Designing a minibinder for a LIM domain protein

A phenylalanine stands out on a loop near the target's N terminus, next to a second one and just ahead of a helix with a hydrophobic face. The target is a LIM zinc-binding domain-containing protein from Adineta steineri, or possibly one domain of it. Every structure and binding effect here is computed by prediction, not measured.

Target sequence: MYKQLAFFRKHEINEVKRFIKQQNNAFGYGSITKLSHSQSPTSCRGCQQLIDLGSPCIYMTRPDDYSNLCHPQCFTCTQCKEFLIDLMYFKNNDQLYCERHHVDLYKPRYINCEQVCILLKKNFHT

Starting binder, 66 residues: SLLAIVQDALQTAERARALIRRIRRMLASPEASEEERDFLELLLRFVKKMRKNAKKREARERRRSQ

This is the structural model for those sequences.
Amino acid sequence: MYKQLAFFRKHEINEVKRFIKQQNNAFGYGSITKLSHSQSPTSCRGCQQLIDLGSPCIYMTRPDDYSNLCHPQCFTCTQCKEFLIDLMYFKNNDQLYCERHHVDLYKPRYINCEQVCILLKKNFHT
Amino acid sequence: SLLAIVQDALQTAERARALIRRIRRMLASPEASEEERDFLELLLRFVKKMRKNAKKREARERRRSQ
Repeated sequence: MYKQLAFFRKHEINEVKRFIKQQNNAFGYGSITKLSHSQSPTSCRGCQQLIDLGSPCIYMTRPDDYSNLCHPQCFTCTQCKEFLIDLMYFKNNDQLYCERHHVDLYKPRYINCEQVCILLKKNFHT
Repeated sequence: SLLAIVQDALQTAERARALIRRIRRMLASPEASEEERDFLELLLRFVKKMRKNAKKREARERRRSQ
């Protein structure tokens, strides 16, 4: 159980595993649906306004204890305001992000490309 | 840090592909411990999924600019 790691420190492995788990848990897909006229009024997750019965809306596949619906125009990235392409979303602090801007939330500001290249070359030069 | 390498690789499909190739080279190496092999396989699955998403995004951006 005390085998020495050849390439990575243990804390680095654990840090990346936590990040992967966080990304997988934040990730979901929407699907287009409609509220039937027999359903109770439901508010949009994005704008808090009621969703018209019979109108298209986005159902998010990882709902909390309540309905996780939004208007198509509200199914947008918080950062760039663009519609979430392929109905893919990443949820962080009750806000929706596209893949690019979700990854940007965790981009280290103090690590430059030269440092990344040095670490890769040190571990992969053979 | 290793986390920074992973986060940087997810910025484009090309960077994700480059990291995938490096992970596969490490998995082929006899030097990797069992724990490191398990970790690299987990990371490989994750980066492959993120590359697929980035490829779709980049293809759509090219179509819109034409």

That residue, target F7, meets the binder around the loop between its second and third helices. Each variant mutates the parent, meaning the best binder so far. Residues belong to the binder unless marked as the target's.

Is the L2→I variant a weaker or stronger partner for the target?

Result: Apparently neither, as modelled, so the parent stays. In the first helix, isoleucine keeps leucine's contacts with target F8, E12 and V16 and also reaches target N123 and F124. Either hydrophobic shape seems to fit.

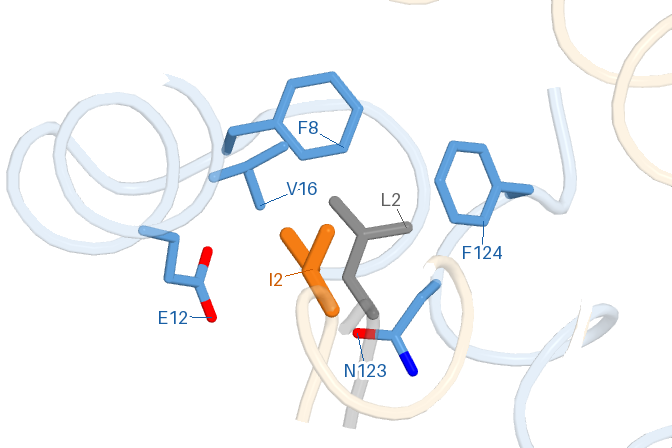
L2→I beside target F8, V16 and F124, with the old side chain gray, the new one orange and target residues blue. The close-ups each come from a single predicted structure, whose polar contacts are dashed; the discussion ignores those that don't recur across predictions.

Does R22→S + A32→I improve complementarity with the target?

Result: No, predicted binding is unchanged, and neither mutation is kept. In the second helix, the short serine loses arginine's contact with target L120 but still meets target F124. In the loop, isoleucine rests on target F7 as alanine does.

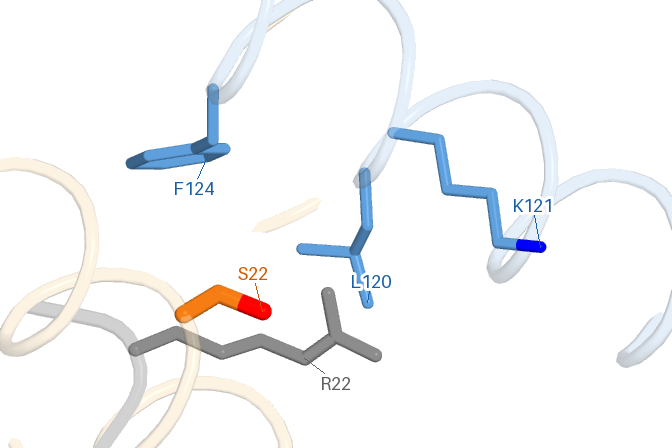
R22→S with target L120, K121 and F124.

Does the Q7→P + A32→V variant retain less affinity than the parent?

Result: No, it is predicted to hold more, and it becomes the parent. Proline in the first helix stays against target F19 and trades target Y106 and P108 for K107, while valine stays on target F7. In the third helix, M50 and N53 engage target E99 as R57 loses its salt bridge to it. Proline's constrained backbone may adjust how the helices sit, but this variant cannot separate the mutations.

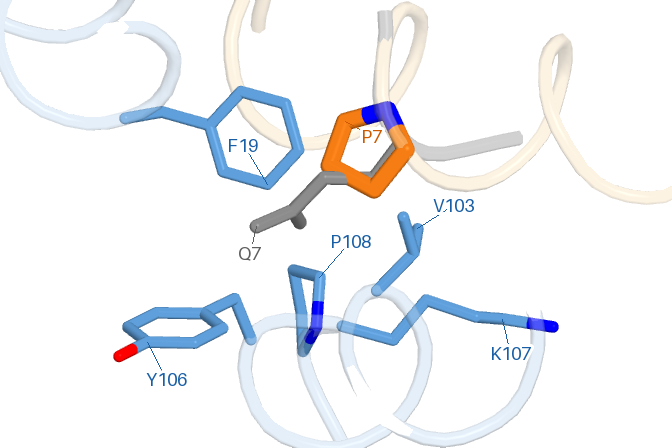
Q7→P with target F19, Y106, K107 and P108.

Does M26→L + E61→M leave the target bound more firmly than the parent does?

Result: No, less firmly in the prediction, and the pair is dropped. Leucine in the second helix still touches target F7 and F8, but uncharged methionine in the third gives up the E61 salt bridge to target R100. L3 and P7 also part from target F19. The lost charge pairing is a plausible cause, though leucine may contribute.

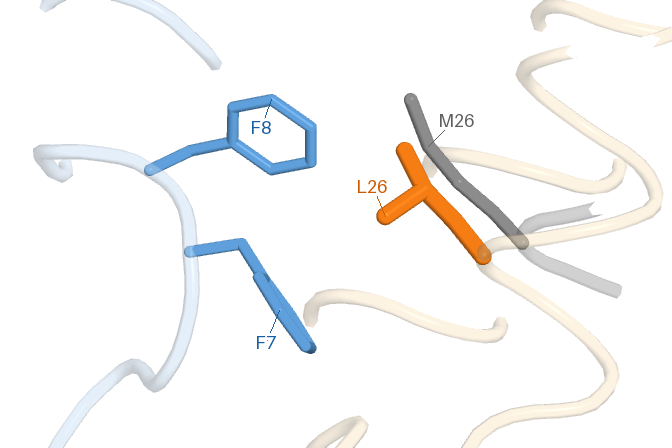
M26→L with target F7 and F8.

Does E31→D damage binding to the target?

Result: It doesn't; computed binding is stable, and the parent stands. Either acid only grazes target A6 from the binder's loop, so shortening it probably has little to disturb.

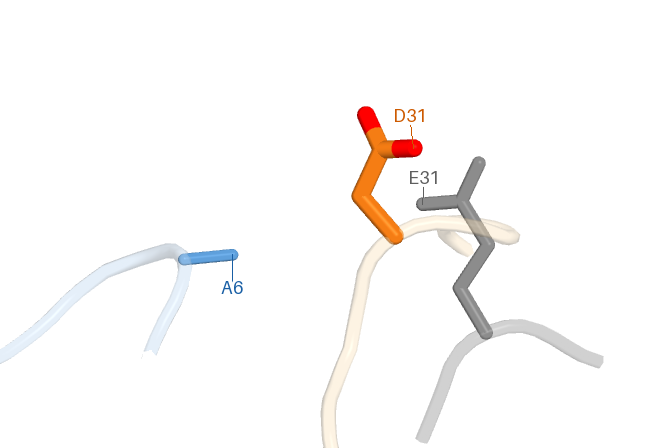
E31→D with target A6.

Is V6→I + K49→T expected to increase affinity for the target?

Result: No; no change is expected, and neither is adopted. Isoleucine in the first helix keeps target V16 but loses target F19. Threonine in the third gives up lysine's faint contact with target N24. Q11 and R22 gain hydrogen bonds to the target backbone, perhaps offsetting those losses.

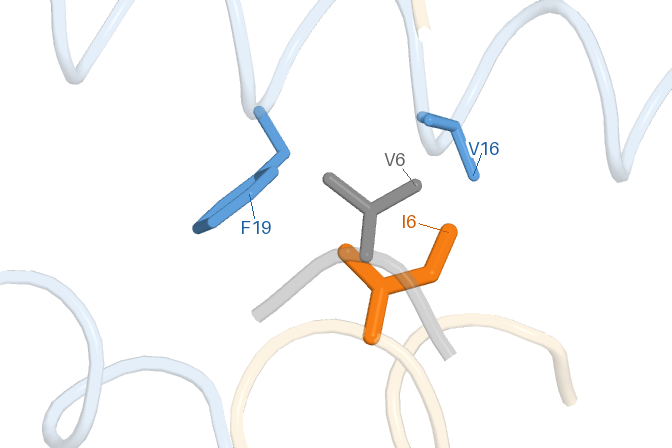
V6→I with target V16 and F19.

Is the A16→R variant a weaker or stronger partner for the target?

Result: Stronger, the prediction suggests, and it becomes the parent. Neither residue at this second-helix position makes lasting contact with the target, and N53 loses its packing against target E99. The contacts do not explain the gain.

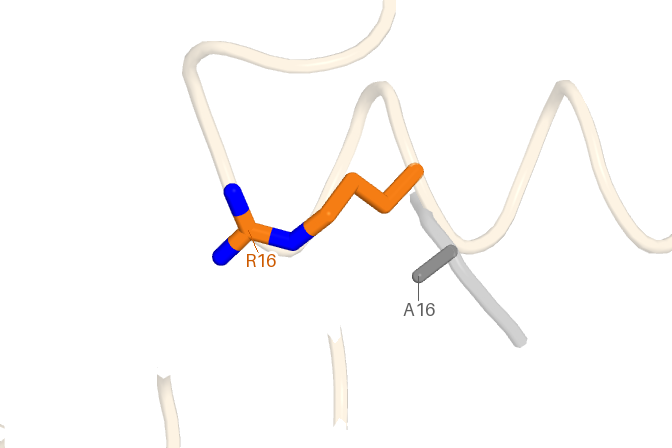
A16→R, with no target residue near enough to draw.

Does E35→V improve complementarity at the interface?

Result: No, predicted binding worsens greatly, so E35 stays. Early in the third helix, this glutamate lies against target L5 and forms a salt bridge with target K10. Valine, short and uncharged, holds no stable contact, and the binder docks differently. The charge pair may help set its orientation.

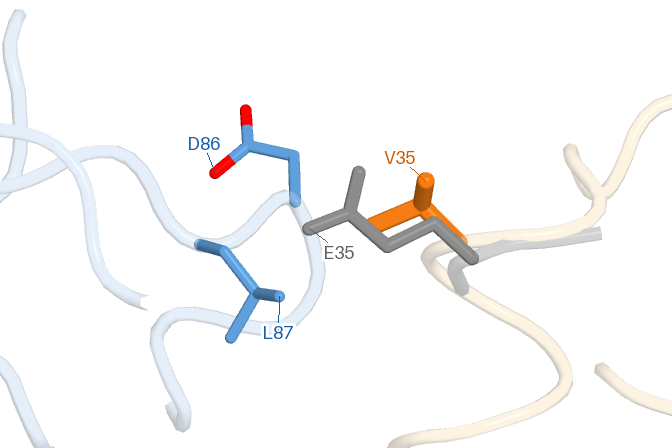
E35→V with target D86 and L87, the old binder overlaid on the new pose.

Does the E36→D variant retain less affinity than the parent?

Result: No, its predicted affinity is about the same, and E36 remains. This third-helix glutamate hydrogen-bonds to the backbone of target A6, F7 and F8. The shorter aspartate bonds only to target F7, though it still touches the neighbours, and E31 gains a backbone hydrogen bond with target L5. Either acid seems able to hold this target loop.

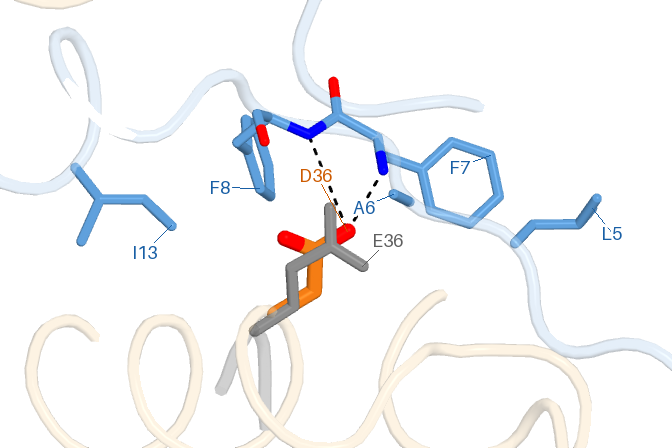
E36→D with target L5, A6, F7 and F8.

I'm curious: does R57→N leave the target bound more firmly than the parent does?

Result: No, far less firmly as modelled, and it is discarded. From the third helix, the parent's arginine forms a salt bridge with target D86, lies along target L84 and hydrogen-bonds to the backbone of target F83. Asparagine scarcely reaches target D86, and the binder shifts. Length and positive charge probably both count at this acidic patch.

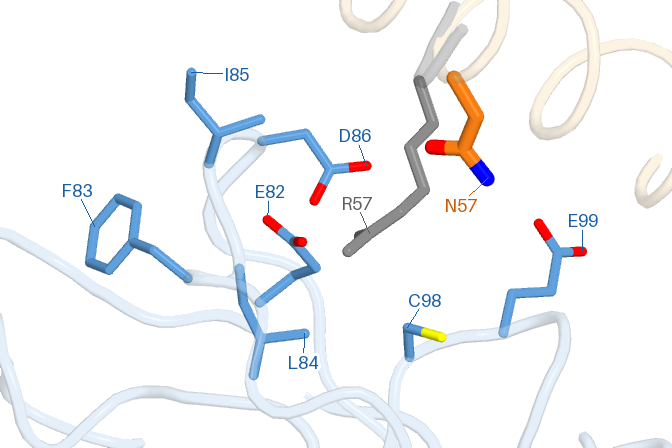
R57→N with target F83, L84 and D86.

Does M26→L + R64→K damage binding to the target?

Result: It does; predicted binding suffers badly, and the parent stays. Leucine keeps target F7 and F8 but misses target F124, which methionine reaches in this parent. Near the end of the third helix, lysine loses arginine's salt bridge to target E82 and its contact with target I85, despite carrying the same charge. Both variants containing M26→L fare worse, but neither isolates it.

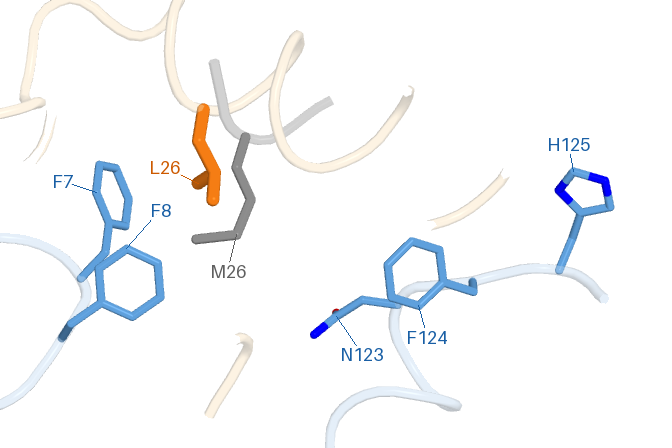
M26→L with target F7, F8 and F124.

Is M50→L + R64→Q expected to increase affinity for the target?

Result: No; a large decrease is expected, and both are dropped. Midway along the third helix, methionine spans target E99, R100 and V103, whereas branched leucine meets only target E99. Neutral glutamine still touches target I85 but cannot form the salt bridge to target E82. L10 also leaves target F19 and V103. Either mutation, or both, could be responsible.

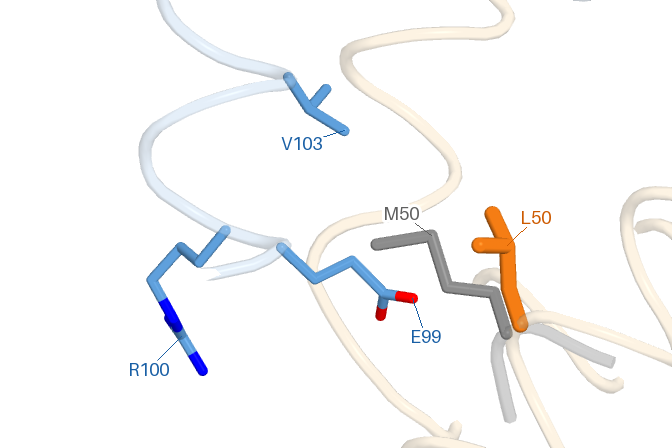
M50→L with target E99, R100 and V103.

Is the F46→D variant a weaker or stronger partner for the target?

Result: Far weaker, by prediction, so F46 stays. Its ring projects from the third helix onto target F19, I20 and Q23. With aspartate, the binder cannot be placed reliably at all. A small charged group is probably costly to bury against this largely hydrophobic surface.

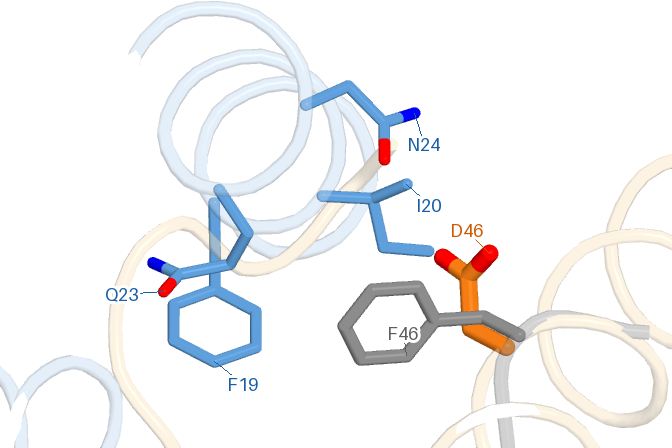
F46→D with target F19, I20 and Q23, the variant overlaid on the earlier design's pose.

Does V6→F + F39→V improve complementarity with the target?

Result: No, computed binding worsens, and the pair is set aside. The larger residue at position 6 touches target F19 as well as V16. In the third helix, valine meets the same target F8, I13, V16 and K17 as F39, presumably filling less space. The binder shifts, and D8 loses its salt bridge to target K107. Added bulk at one position apparently fails to replace bulk removed at the other.

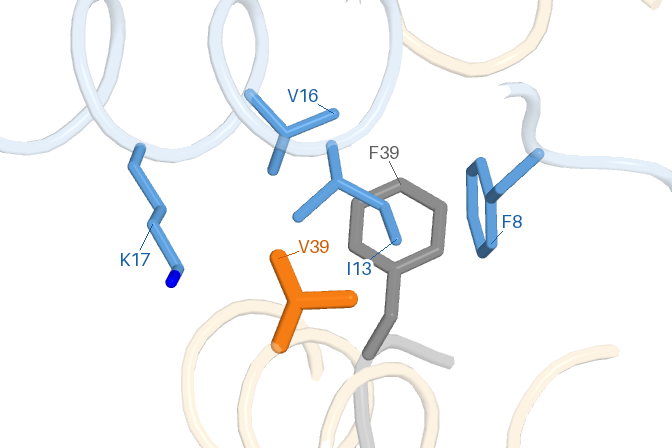
F39→V with target F8, I13, V16 and K17.

Does the R57→Y variant retain less affinity than the parent?

Result: Yes, it is predicted to retain far less, and R57 stays. Tyrosine leaves target F83, L84 and D86 to lie against target R100 and hydrogen-bond with it. As with asparagine, a neutral polar group seems a poor substitute for arginine's pairing with target D86.

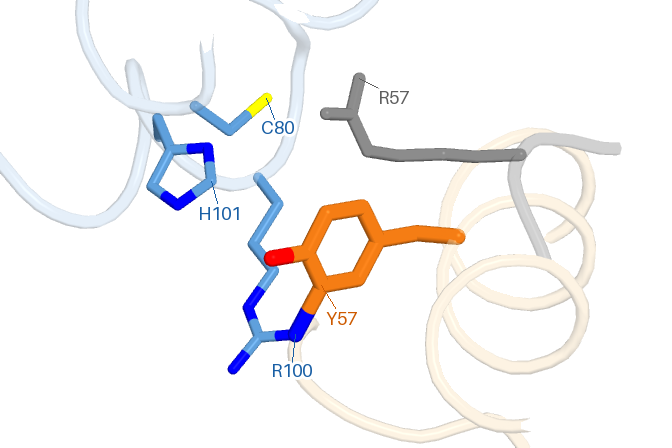
R57→Y with target C80, R100 and H101, the old binder overlaid on the new pose.

Does V32→A + E36→D leave the target bound more firmly than the parent does?

Result: No, about as firmly in the prediction, so the parent stands. Alanine still touches target F7, and aspartate hydrogen-bonds to the backbone of target F7 and F8, though not A6. Since E36→D alone is also neutral, valine seems to add little, which points to proline as the likelier source of the gain from Q7→P + A32→V.

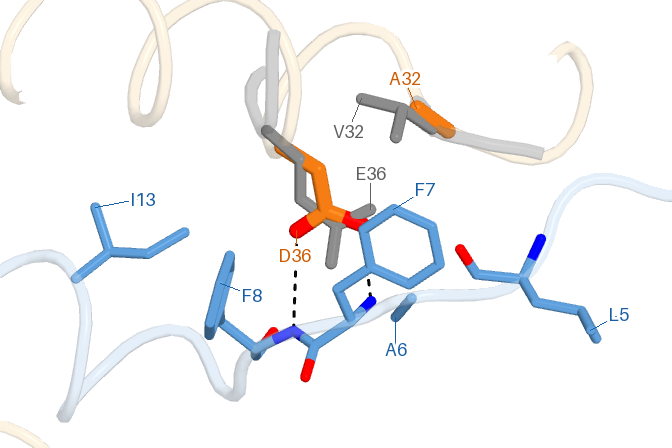
V32→A + E36→D with target L5, A6, F7 and F8.

The best design overall carries Q7→P + A16→R + A32→V. It is predicted to bind far better than the start, with a confidently modelled interface.

Final sequence: SLLAIVPDALQTAERRRALIRRIRRMLASPEVSEEERDFLELLLRFVKKMRKNAKKREARERRRSQ

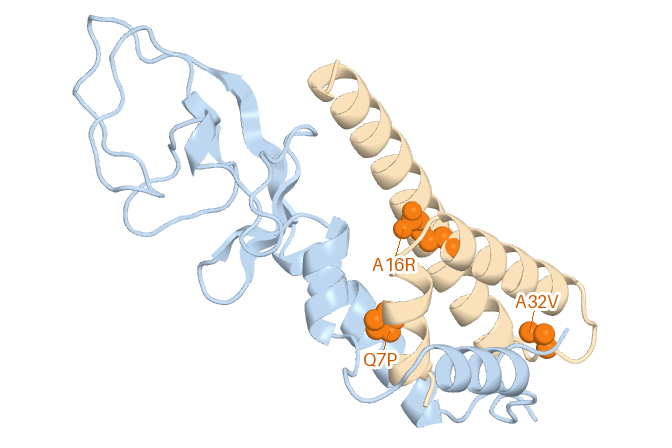
The final complex, with the target pale blue, the binder pale orange and side chains that differ from the start as orange spheres.

What does this target want from a binder?

The predictions favor a long third helix with a hydrophobic middle and charged anchors on either side. Single mutations give the clearest evidence: glutamate at 35 for target K10, a large hydrophobic side chain at 46 for target F19 and I20, and arginine at 57 for target D86. Either acid serves at 36 against the backbone around target F7. Paired mutations suggest, less certainly, keeping M26, F39, M50, E61 and R64.

The predictions also favor arginine at 16, for reasons the contacts leave open, and probably proline at 7. Positions 2, 22, 31, 32 and 49 tolerate the replacements tried. The changes to avoid, as modelled, are neutralizing the charged anchors, putting an acid against the target's hydrophobic helix face, and moving aromatic bulk from position 39 to position 6.